Engineer: The target is a thioesterase from Salinicoccus, possibly just one domain of it.

Target sequence: METIKTENGVVIEYPAGCGNAPRKFFLVEAVAAVLEKDGPFLEGAVTEEAQLPEIPGDIEKITMNSIITHGKDAAMECTLHFQSRASLEAGIFVTFKSAGKNVIRRVNIFRKAAE

Starting antibody Fv: VH: QVQLVQSGAEVKKPGSSVKVSCKASGGDFSKLSIGWVRQAPGQGLEWVGSVRVRYNMANYARKFQGRVTITADKSSNIAYMELTSLRFEDTAVYYCARVLYRRDRDDDSEESLYIDVWGQGTTVTVSS VL: QSALTQPPSASGSPGQSVTISCTGTYNDGEDYDGVSWYQQHAGKVPKLMIFEDSKRPSGVPDRFSGSKSGNTASLTVSGLQAEDEADYYCSSAPDGGYQMVFGGGTKLTVL

In silico complex, binder last:
């Protein structure tokens, strides 16, 4: 696992080797940009139709357990860690506008029910 | 008006390491992508890798994976390239560069990565 | 993983036009990579001449033009001048745009 830290203090853990997998590298950057509300990055990275998820303000860490990409599709298995409540496991599915370019058209989030 | 100024020439022995610095001025360093390009004597340009300064996230050309580390220090506005296990064929001028990434939201078929600002270059000589 | 192929040399007389090709640019019919061109005089740092296939940065003369058709990009230098004698490199960024690939370079000679 490699890590980055956003400017607002959120830690992002992600699989080793993503730096040399361009679409996976882009997805790590996109997660960071959403957490930081990086408007300039997001303006170029998503379509006008894309509905980005609202991010809870109490996230302290996101673990991207796996990132899978194929063609226009991607999926991330993530654990969201909160300051004072139980972690949430989520599957994040991304559809890109094209197979070769890093522009997000659609994001769907499915969360695992708490046990 | 971003400007990039690199550290001075280095002479190194085979098997050692070199760390080249690249100081940026005239812009918001945290928003930069700093690339590294080398040129062996009489040869063409060769991509080494880059770092997104904001997150200190680096990527490396396949040829250099395992031997190169590219980092950025936001507090000093300096990017670094470290190359280890030096060989004679690593003798080259090493350039840092501002890399611009363009995605056209309205024409999403096209994606561009290009360099608009170059450092002056750092000559690294590997000799015994 | 793309290799960009340029002729190793090109030449022209003052006032003529010379076109340098760059073959192997990514284009799968749905997506394509933008091409950039760099000029390098002997002993000098490279300089951006063309980006996004055909755009010129401020300060680059309009006698430098770029175009792309299919998997081939072209740099045309019209009204050739002695100062245009240099090495010229094309570049693109395959594999999602995070790593650059350079052509082997073309030595342009003004006769």
């Amino acid at each position: 696992m490699e890590t980055i830290k956003t400017e607002n203090g959120v830690v992002i853990e992600y699989p080793a080797g993503c730096g040399n997998a361009p679409r996976k590298f882009f997805l790590v950057e996109a997660v960071a940009a959403v957490l930081e509300k990086d408007g300039p990055f997001l303006e170029g990275a998503v379509t006008e139709e894309a509905q980005l998820p609202e991010i809870p303000g109490d996230i302290e860490k996101i673990t991207m357990n796996s990132i899978i990409t194929h063609g226009k599709d991607a999926a991330m298995e993530c654990t969201l860690h909160f300051q004072s409540r139980a972690s949430l496991e989520a599957g994040i599915f991304v559809t890109f506008k094209s197979a070769g370019k890093n522009v997000i058209r659609r994001v769907n989030i499915f969360r695992k029910a708490a046990e | 008006q971003v400007q990039l100024v690199q550290s001075g020439a280095e002479v190194k022995k085979p098997g050692s390491s070199v760390k080249v610095s690249c100081k940026a001025s005239g812009g918001d360093f945290s928003k930069l992508s700093i690339g590294w390009v080398r040129q062996a004597p009489g040869q063409g340009l060769e991509w080494v890798g880059s770092v997104r300064v904001r997150y200190n996230m680096a990527n490396y050309a396949r040829k250099f994976q395992g031997r190169v580390t590219i980092t950025a220090d936001k507090s000093s506005n300096i990017a670094y390239m470290e190359l280890t296990s030096l060989r004679f064929e690593d003798t080259a001028v090493y350039y840092c560069a501002r890399v611009l990434y363009r995605r056209d939201r309205d024409d999403d078929s096209e994606e561009s990565l290009y360099i608009d600002v170059w450092g002056q270059g750092t000559t690294v000589t590997v000799s015994s | 993983q793309s290799a960009l192929t340029q002729p190793p040399s090109a030449s022209g007389s003052p006032g003529q036009s010379v076109t340098i090709s760059c073959t192997g640019t990514y284009n799968d019919g749905e997506d394509y990579d933008g091409v950039s061109w760099y000029q390098q005089h002997a002993g000098k740092v490279p300089k951006l001449m063309i980006f996004e296939d055909s755009k010129r940065p401020s300060g680059v003369p309009d006698r430098f033009s770029g175009s792309k058709s299919g998997n081939t990009a072209s740099l045309t230098v019209s009204g050739l001048q002695a100062e245009d004698e240099a090495d010229y490199y094309c570049s693109s960024a395959p594999d999602g745009g995070y790593q650059m690939v350079f052509g082997g370079g073309t030595k342009l000679t003004v006769l």

Where does the antibody sit?

Analyst: It covers target helices around P22 to E36 and E43 to A45, nearby strand residues, and the K97 to V103 loop. Numbering runs sequentially along each chain, without an antibody scheme. All structures and binding effects here are model predictions, not experimental findings.

Engineer: What does VH Y55N/Y101F do?

Analyst: Predicted affinity decreases, and no reliable pose emerges. In CDR-H2, VH Y55 had packed against target I4, A32 and E36 and hydrogen-bonded to E36, while VH Y101 only grazed target N102. Losing the Y55 ring is the likelier cause, though neither edit is isolated.

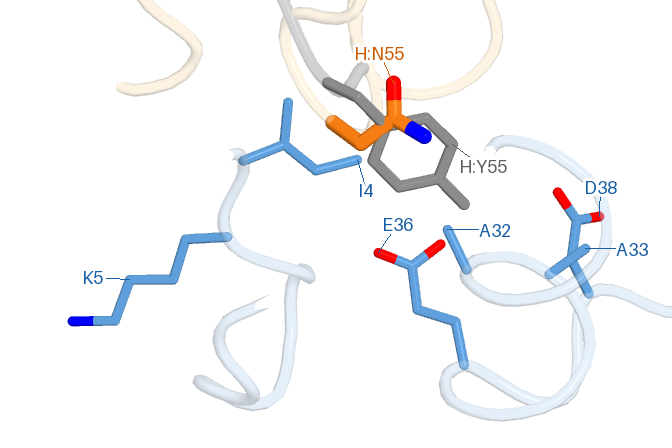
VH Y55N near target I4, A32 and E36, with the old side chain gray, the new one orange and target residues blue. These views use one predicted model apiece and draw its polar contacts as dashes; a bond that most other predictions lack is treated as absent in the text.

Engineer: And VH R103K with VL D31S?

Analyst: Predicted affinity decreases sharply, with no dependable pose. VH R103 in CDR-H3 had hydrogen-bonded to the backbone of target G44 and N102, and VL D31 in CDR-L1 to target S98 and the G100 backbone. Lysine and serine may be unable to reproduce those bonds.

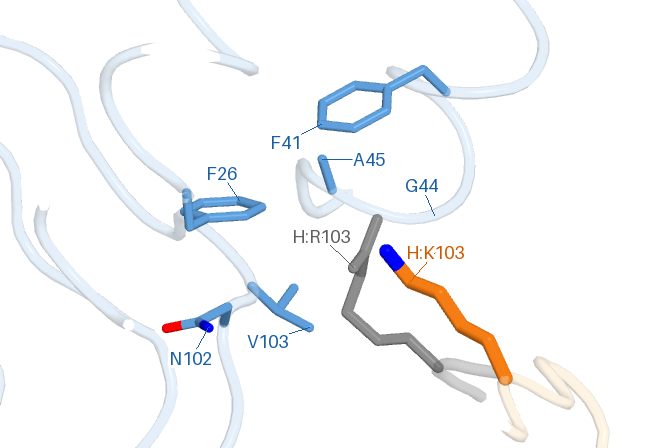
VH R103K beside target G44, A45 and N102.

Engineer: How about VH R103S with VL D33N?

Analyst: This is predicted to weaken binding greatly, and the pose is uncertain. Serine lacks arginine's reach, and asparagine lacks the charge behind VL D33's salt bridge to target K101. Either could matter.

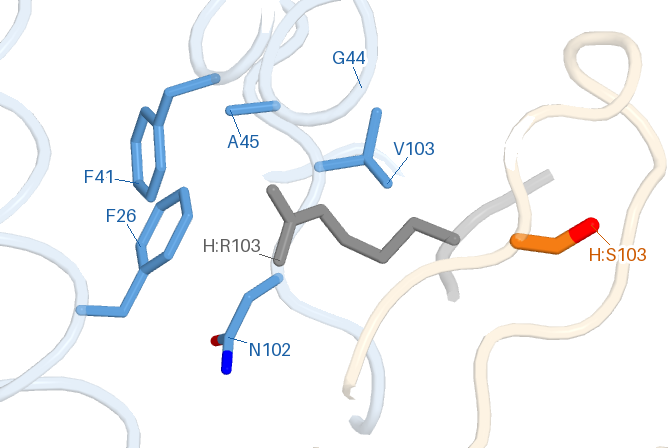
VH R103S laid onto the earlier pose, near target G44, A45 and N102.

Engineer: What about VH R54K/E110Y?

Analyst: Predicted affinity increases, making this the best design so far. VH K54 keeps the salt bridges to target E36 and D38 and still rests against E7, but loses that salt bridge. VH Y110 has no lasting contact, where glutamate brushed target K101. The contacts don't explain the gain.

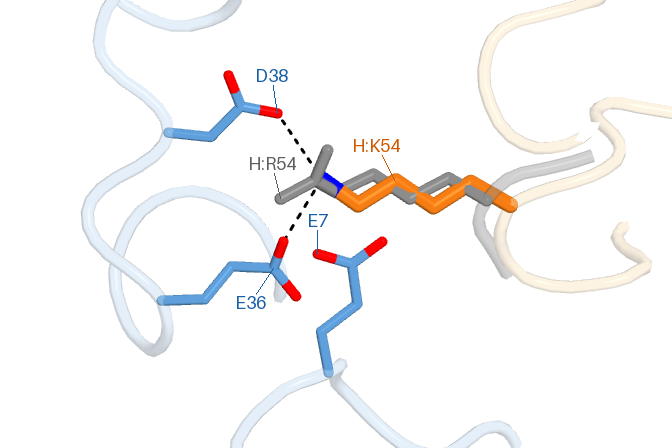
VH R54K among target E7, E36 and D38.

Engineer: On that background, VH D108Q/E111D with VL D31L?

Analyst: The combination is predicted to be deleterious. VH Q108 loses the salt bridge to target K97. The shorter VH D111 keeps a bond to the target N102 backbone but stops packing against K101. VL L31 cannot hydrogen-bond through its side chain and leaves the same loop. Together, these losses probably loosen the hold there.

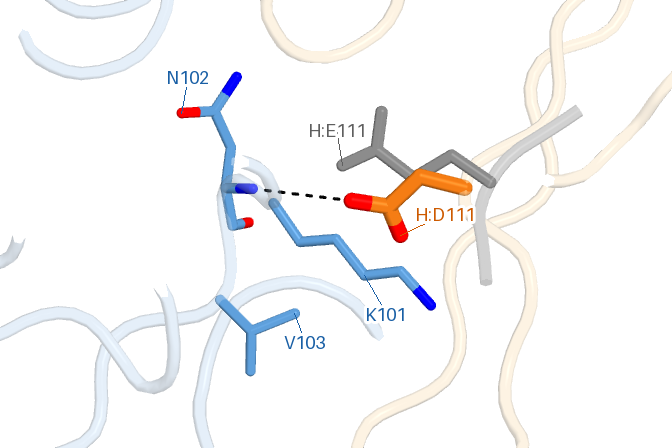
VH E111D beside target K101, N102 and V103.

Engineer: What happens with VH A58V and VL E30Y?

Analyst: A large decrease in affinity is predicted, without a trustworthy pose. Tyrosine gives up VL E30's salt bridge to target K72. VH A58 lay at the edge of contact with target G19 and F25, where valine might crowd the fit.

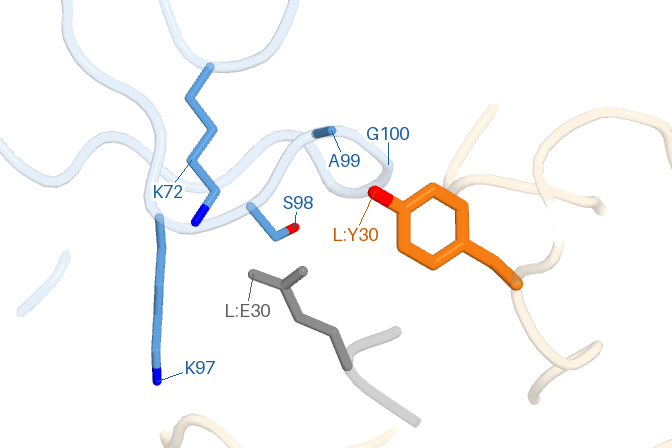
VL E30Y laid onto the earlier pose, near target K72, K97 and S98.

Engineer: And VH R103K with VL G96K?

Analyst: These are predicted to weaken binding substantially. VH K103 still touches target G44, adding V103 and a bond to the N102 backbone. VL K96 in CDR-L3 gains packing on target P22 and R23 and a bond to the A99 backbone, but puts its positive charge beside R23. VL D31 also loses its hydrogen bonds. Repulsion and those losses may outweigh the added contacts.

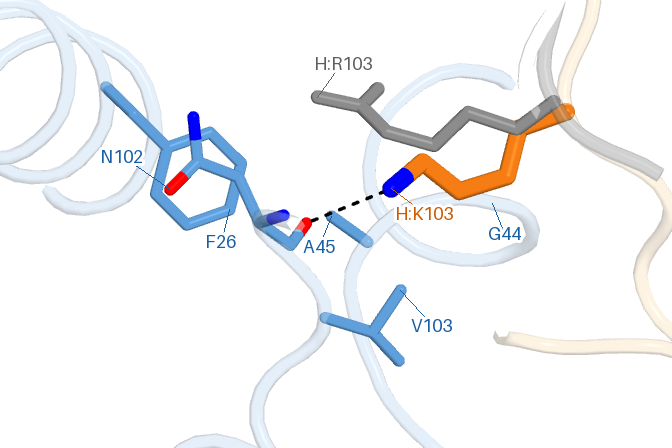
VH R103K near target G44, N102 and V103.

Engineer: What of VH Y55R/A58V with VL G96S?

Analyst: Predicted affinity decreases steeply, and the placement is unreliable. Arginine could in principle pair with target E36, but may not replace the VH Y55 ring against I4 and A32. The other edits enlarge small residues, including VL G96, whose backbone bonded to target N102, so the cause is unresolved.

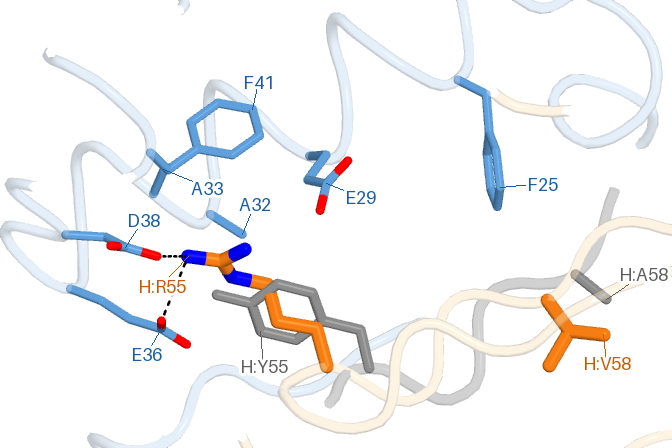
VH Y55R/A58V near target F25, A32 and E36.

Engineer: How does VH D108L with VL M100P fare?

Analyst: It is predicted to strengthen binding and becomes the best design so far. VH L108 trades the target K97 salt bridge for packing against G44, T47 and V103. VH S109 now hydrogen-bonds to K97, and VH R103 reaches target F26. Leucine plausibly suits this less polar patch, though VL P100, out of contact like the methionine, could contribute through loop shape.

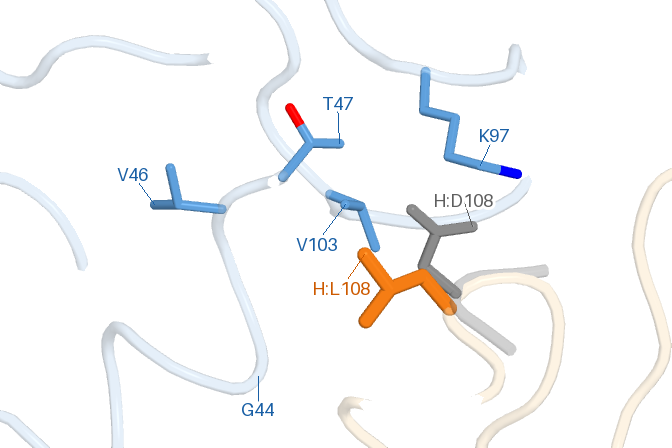
VH D108L near target G44, T47, K97 and V103.

Engineer: From there, VH Y55K/A58L?

Analyst: The pair is predicted to be strongly deleterious, with no credible pose. Lysine removes the ring that lay against target I4 and A32, and leucine adds bulk near target F25. Either change may disturb how CDR-H2 sits.

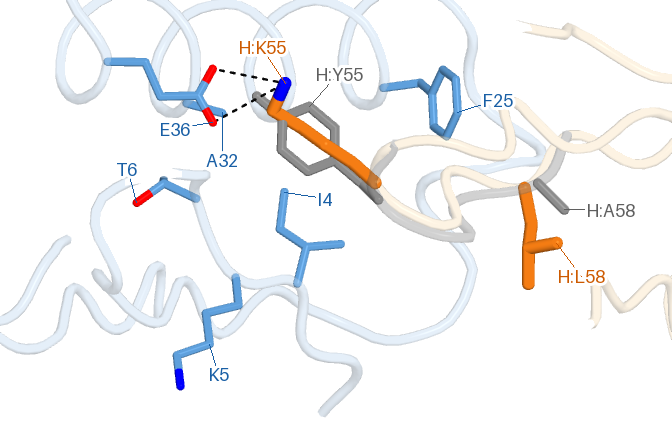
VH Y55K/A58L near target I4, F25, A32 and E36.

Engineer: And VH E111R with VL Y26H/Y32V?

Analyst: Predicted affinity decreases. VH R111 bonds to the backbone of target G44 and N102 instead of packing on K101, and both VL positions lose their faint touch on that lysine. VH K54 also loses its salt bridge to target D38. Reversing the charge beside K101 may be part of the cost.

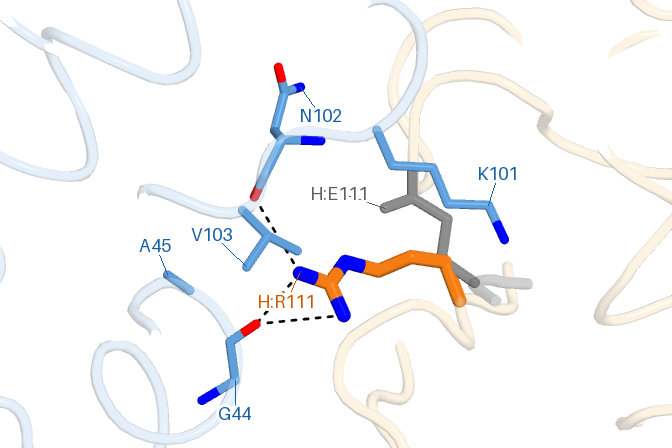
VH E111R near target G44, K101 and N102.

Engineer: What about VH Y55S with VL D31S/Y98F?

Analyst: Binding is predicted to weaken markedly, and no pose is convincing. The serines remove the VH Y55 ring and the VL D31 carboxylate. VL F98 keeps a ring that could meet target P22, F25 and F26, but lacks the hydroxyl that bonded to E29. These effects can't be separated.

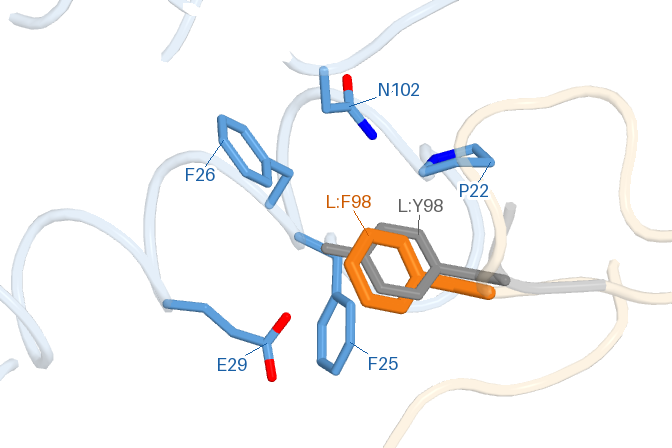
VL Y98F near target P22, F25, F26 and E29.

Engineer: And VH L32F/Y114F with VL G96Y?

Analyst: This variant is predicted to be beneficial and is now the best design so far. Where glycine offered only a backbone bond to target N102, VL Y96 packs against P22, R23 and A99 through N102, and bonds to the A99 backbone. VH E111 regains a salt bridge to target K101. Neither VH edit makes steady contact, so tyrosine probably drives the gain, filling space without the charge lysine brought.

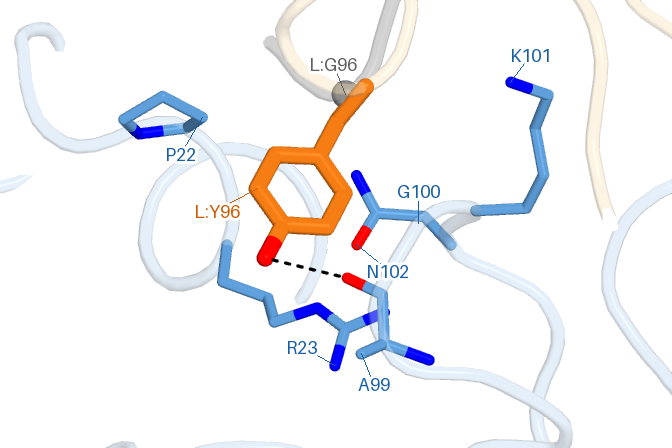
VL G96Y among target P22, R23 and A99 through N102.

Engineer: Building on that, VL D31L/Y32F?

Analyst: Predicted affinity decreases. VL L31 again loses the bonds to target S98 and G100, and VL F32 loses tyrosine's marginal contact with K101. The VH E111 salt bridge and VL Y96 packing on that lysine also disappear, suggesting that CDR-L1 supports its neighbors' contacts.

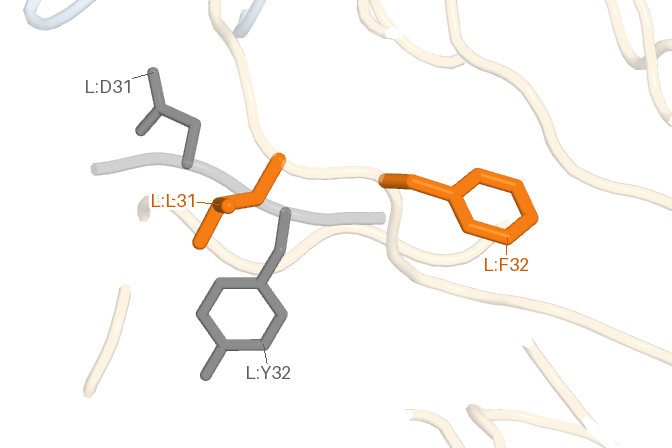
VL D31L/Y32F, with the old binder laid onto the new pose and no target residue close enough to draw.

Engineer: What does VH R105E/S109Y do?

Analyst: It is predicted to weaken binding severely. VH R105 had a salt bridge to target E43, and glutamate puts a like charge there instead. VH Y109 packs against target K97 and S98, more than serine did, but VH E111 loses its salt bridge to K101. The electrostatic losses probably dominate.

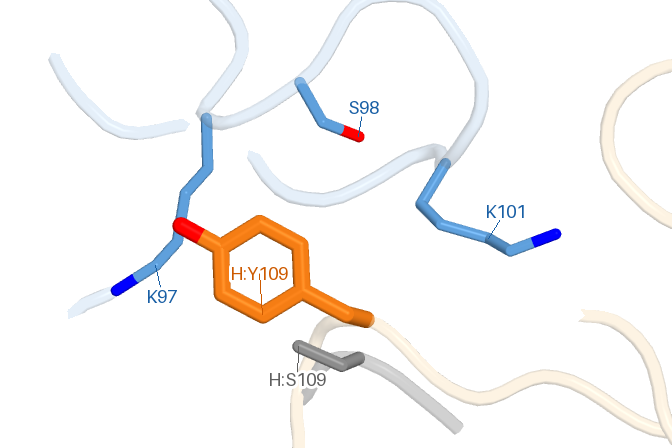
VH S109Y near target K97, S98 and K101.

Engineer: And VH R103T with VL Y32L/Y98R?

Analyst: Predicted affinity decreases greatly, leaving the pose in doubt. Threonine is probably too short for VH R103's bonds to target G44 and N102. Arginine puts a charge where VL Y98 lay against target N20, P22 and F25 and bonded to the G19 backbone. VL Y32 had little contact to lose.

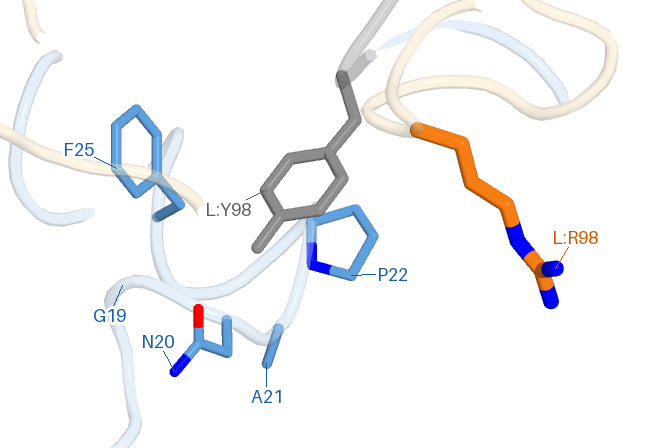
VL Y98R laid onto the earlier pose, near target G19, N20, P22 and F25.

Engineer: Which design is best overall?

Analyst: The one carrying VH L32F/R54K/D108L/E110Y/Y114F and VL G96Y/M100P. Its predicted affinity increases greatly over the start, and its modelled interface is moderately confident.

Its sequence: VH: QVQLVQSGAEVKKPGSSVKVSCKASGGDFSKFSIGWVRQAPGQGLEWVGSVRVKYNMANYARKFQGRVTITADKSSNIAYMELTSLRFEDTAVYYCARVLYRRDRDDLSYESLFIDVWGQGTTVTVSS VL: QSALTQPPSASGSPGQSVTISCTGTYNDGEDYDGVSWYQQHAGKVPKLMIFEDSKRPSGVPDRFSGSKSGNTASLTVSGLQAEDEADYYCSSAPDYGYQPVFGGGTKLTVL

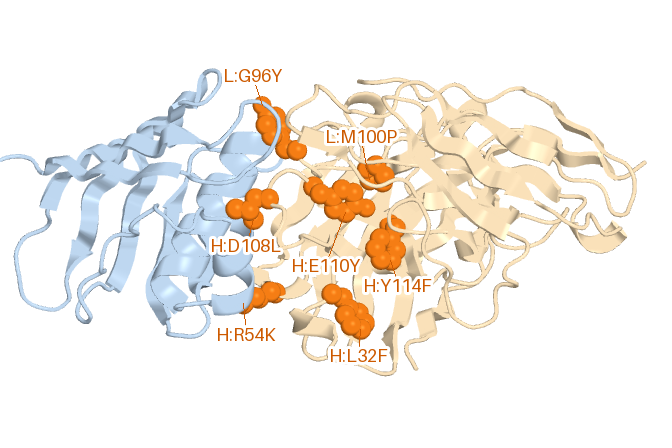
The whole final complex, with the target pale blue, the binder pale orange and side chains that differ from the start as orange spheres.

Engineer: So what does this target want from a binder?

Analyst: The predictions favor positive residues facing its acidic ones: VH R52 at target E29, VH K54 at E36 and D38, and VH R105 at E43. The target loop around K101 suits carboxylates, with VH E111 and VL D33 pairing with the lysine and VL D31 bonding to S98 and G100. VH R103 supplies a long hydrogen-bond donor for the backbone of target G44 and N102.

Packing comes from VH Y55 and M57 near target I4, VH L108 against T47 and V103, and tyrosines at VL 96 and 98 around P22.

Every variant that replaced VH Y55, VH R103 or VL D31, or enlarged VH A58, is predicted to weaken binding, although each carried other edits too. The predictions therefore favor keeping those residues and avoiding a positive charge beside target R23 or K101, or a negative one beside E43.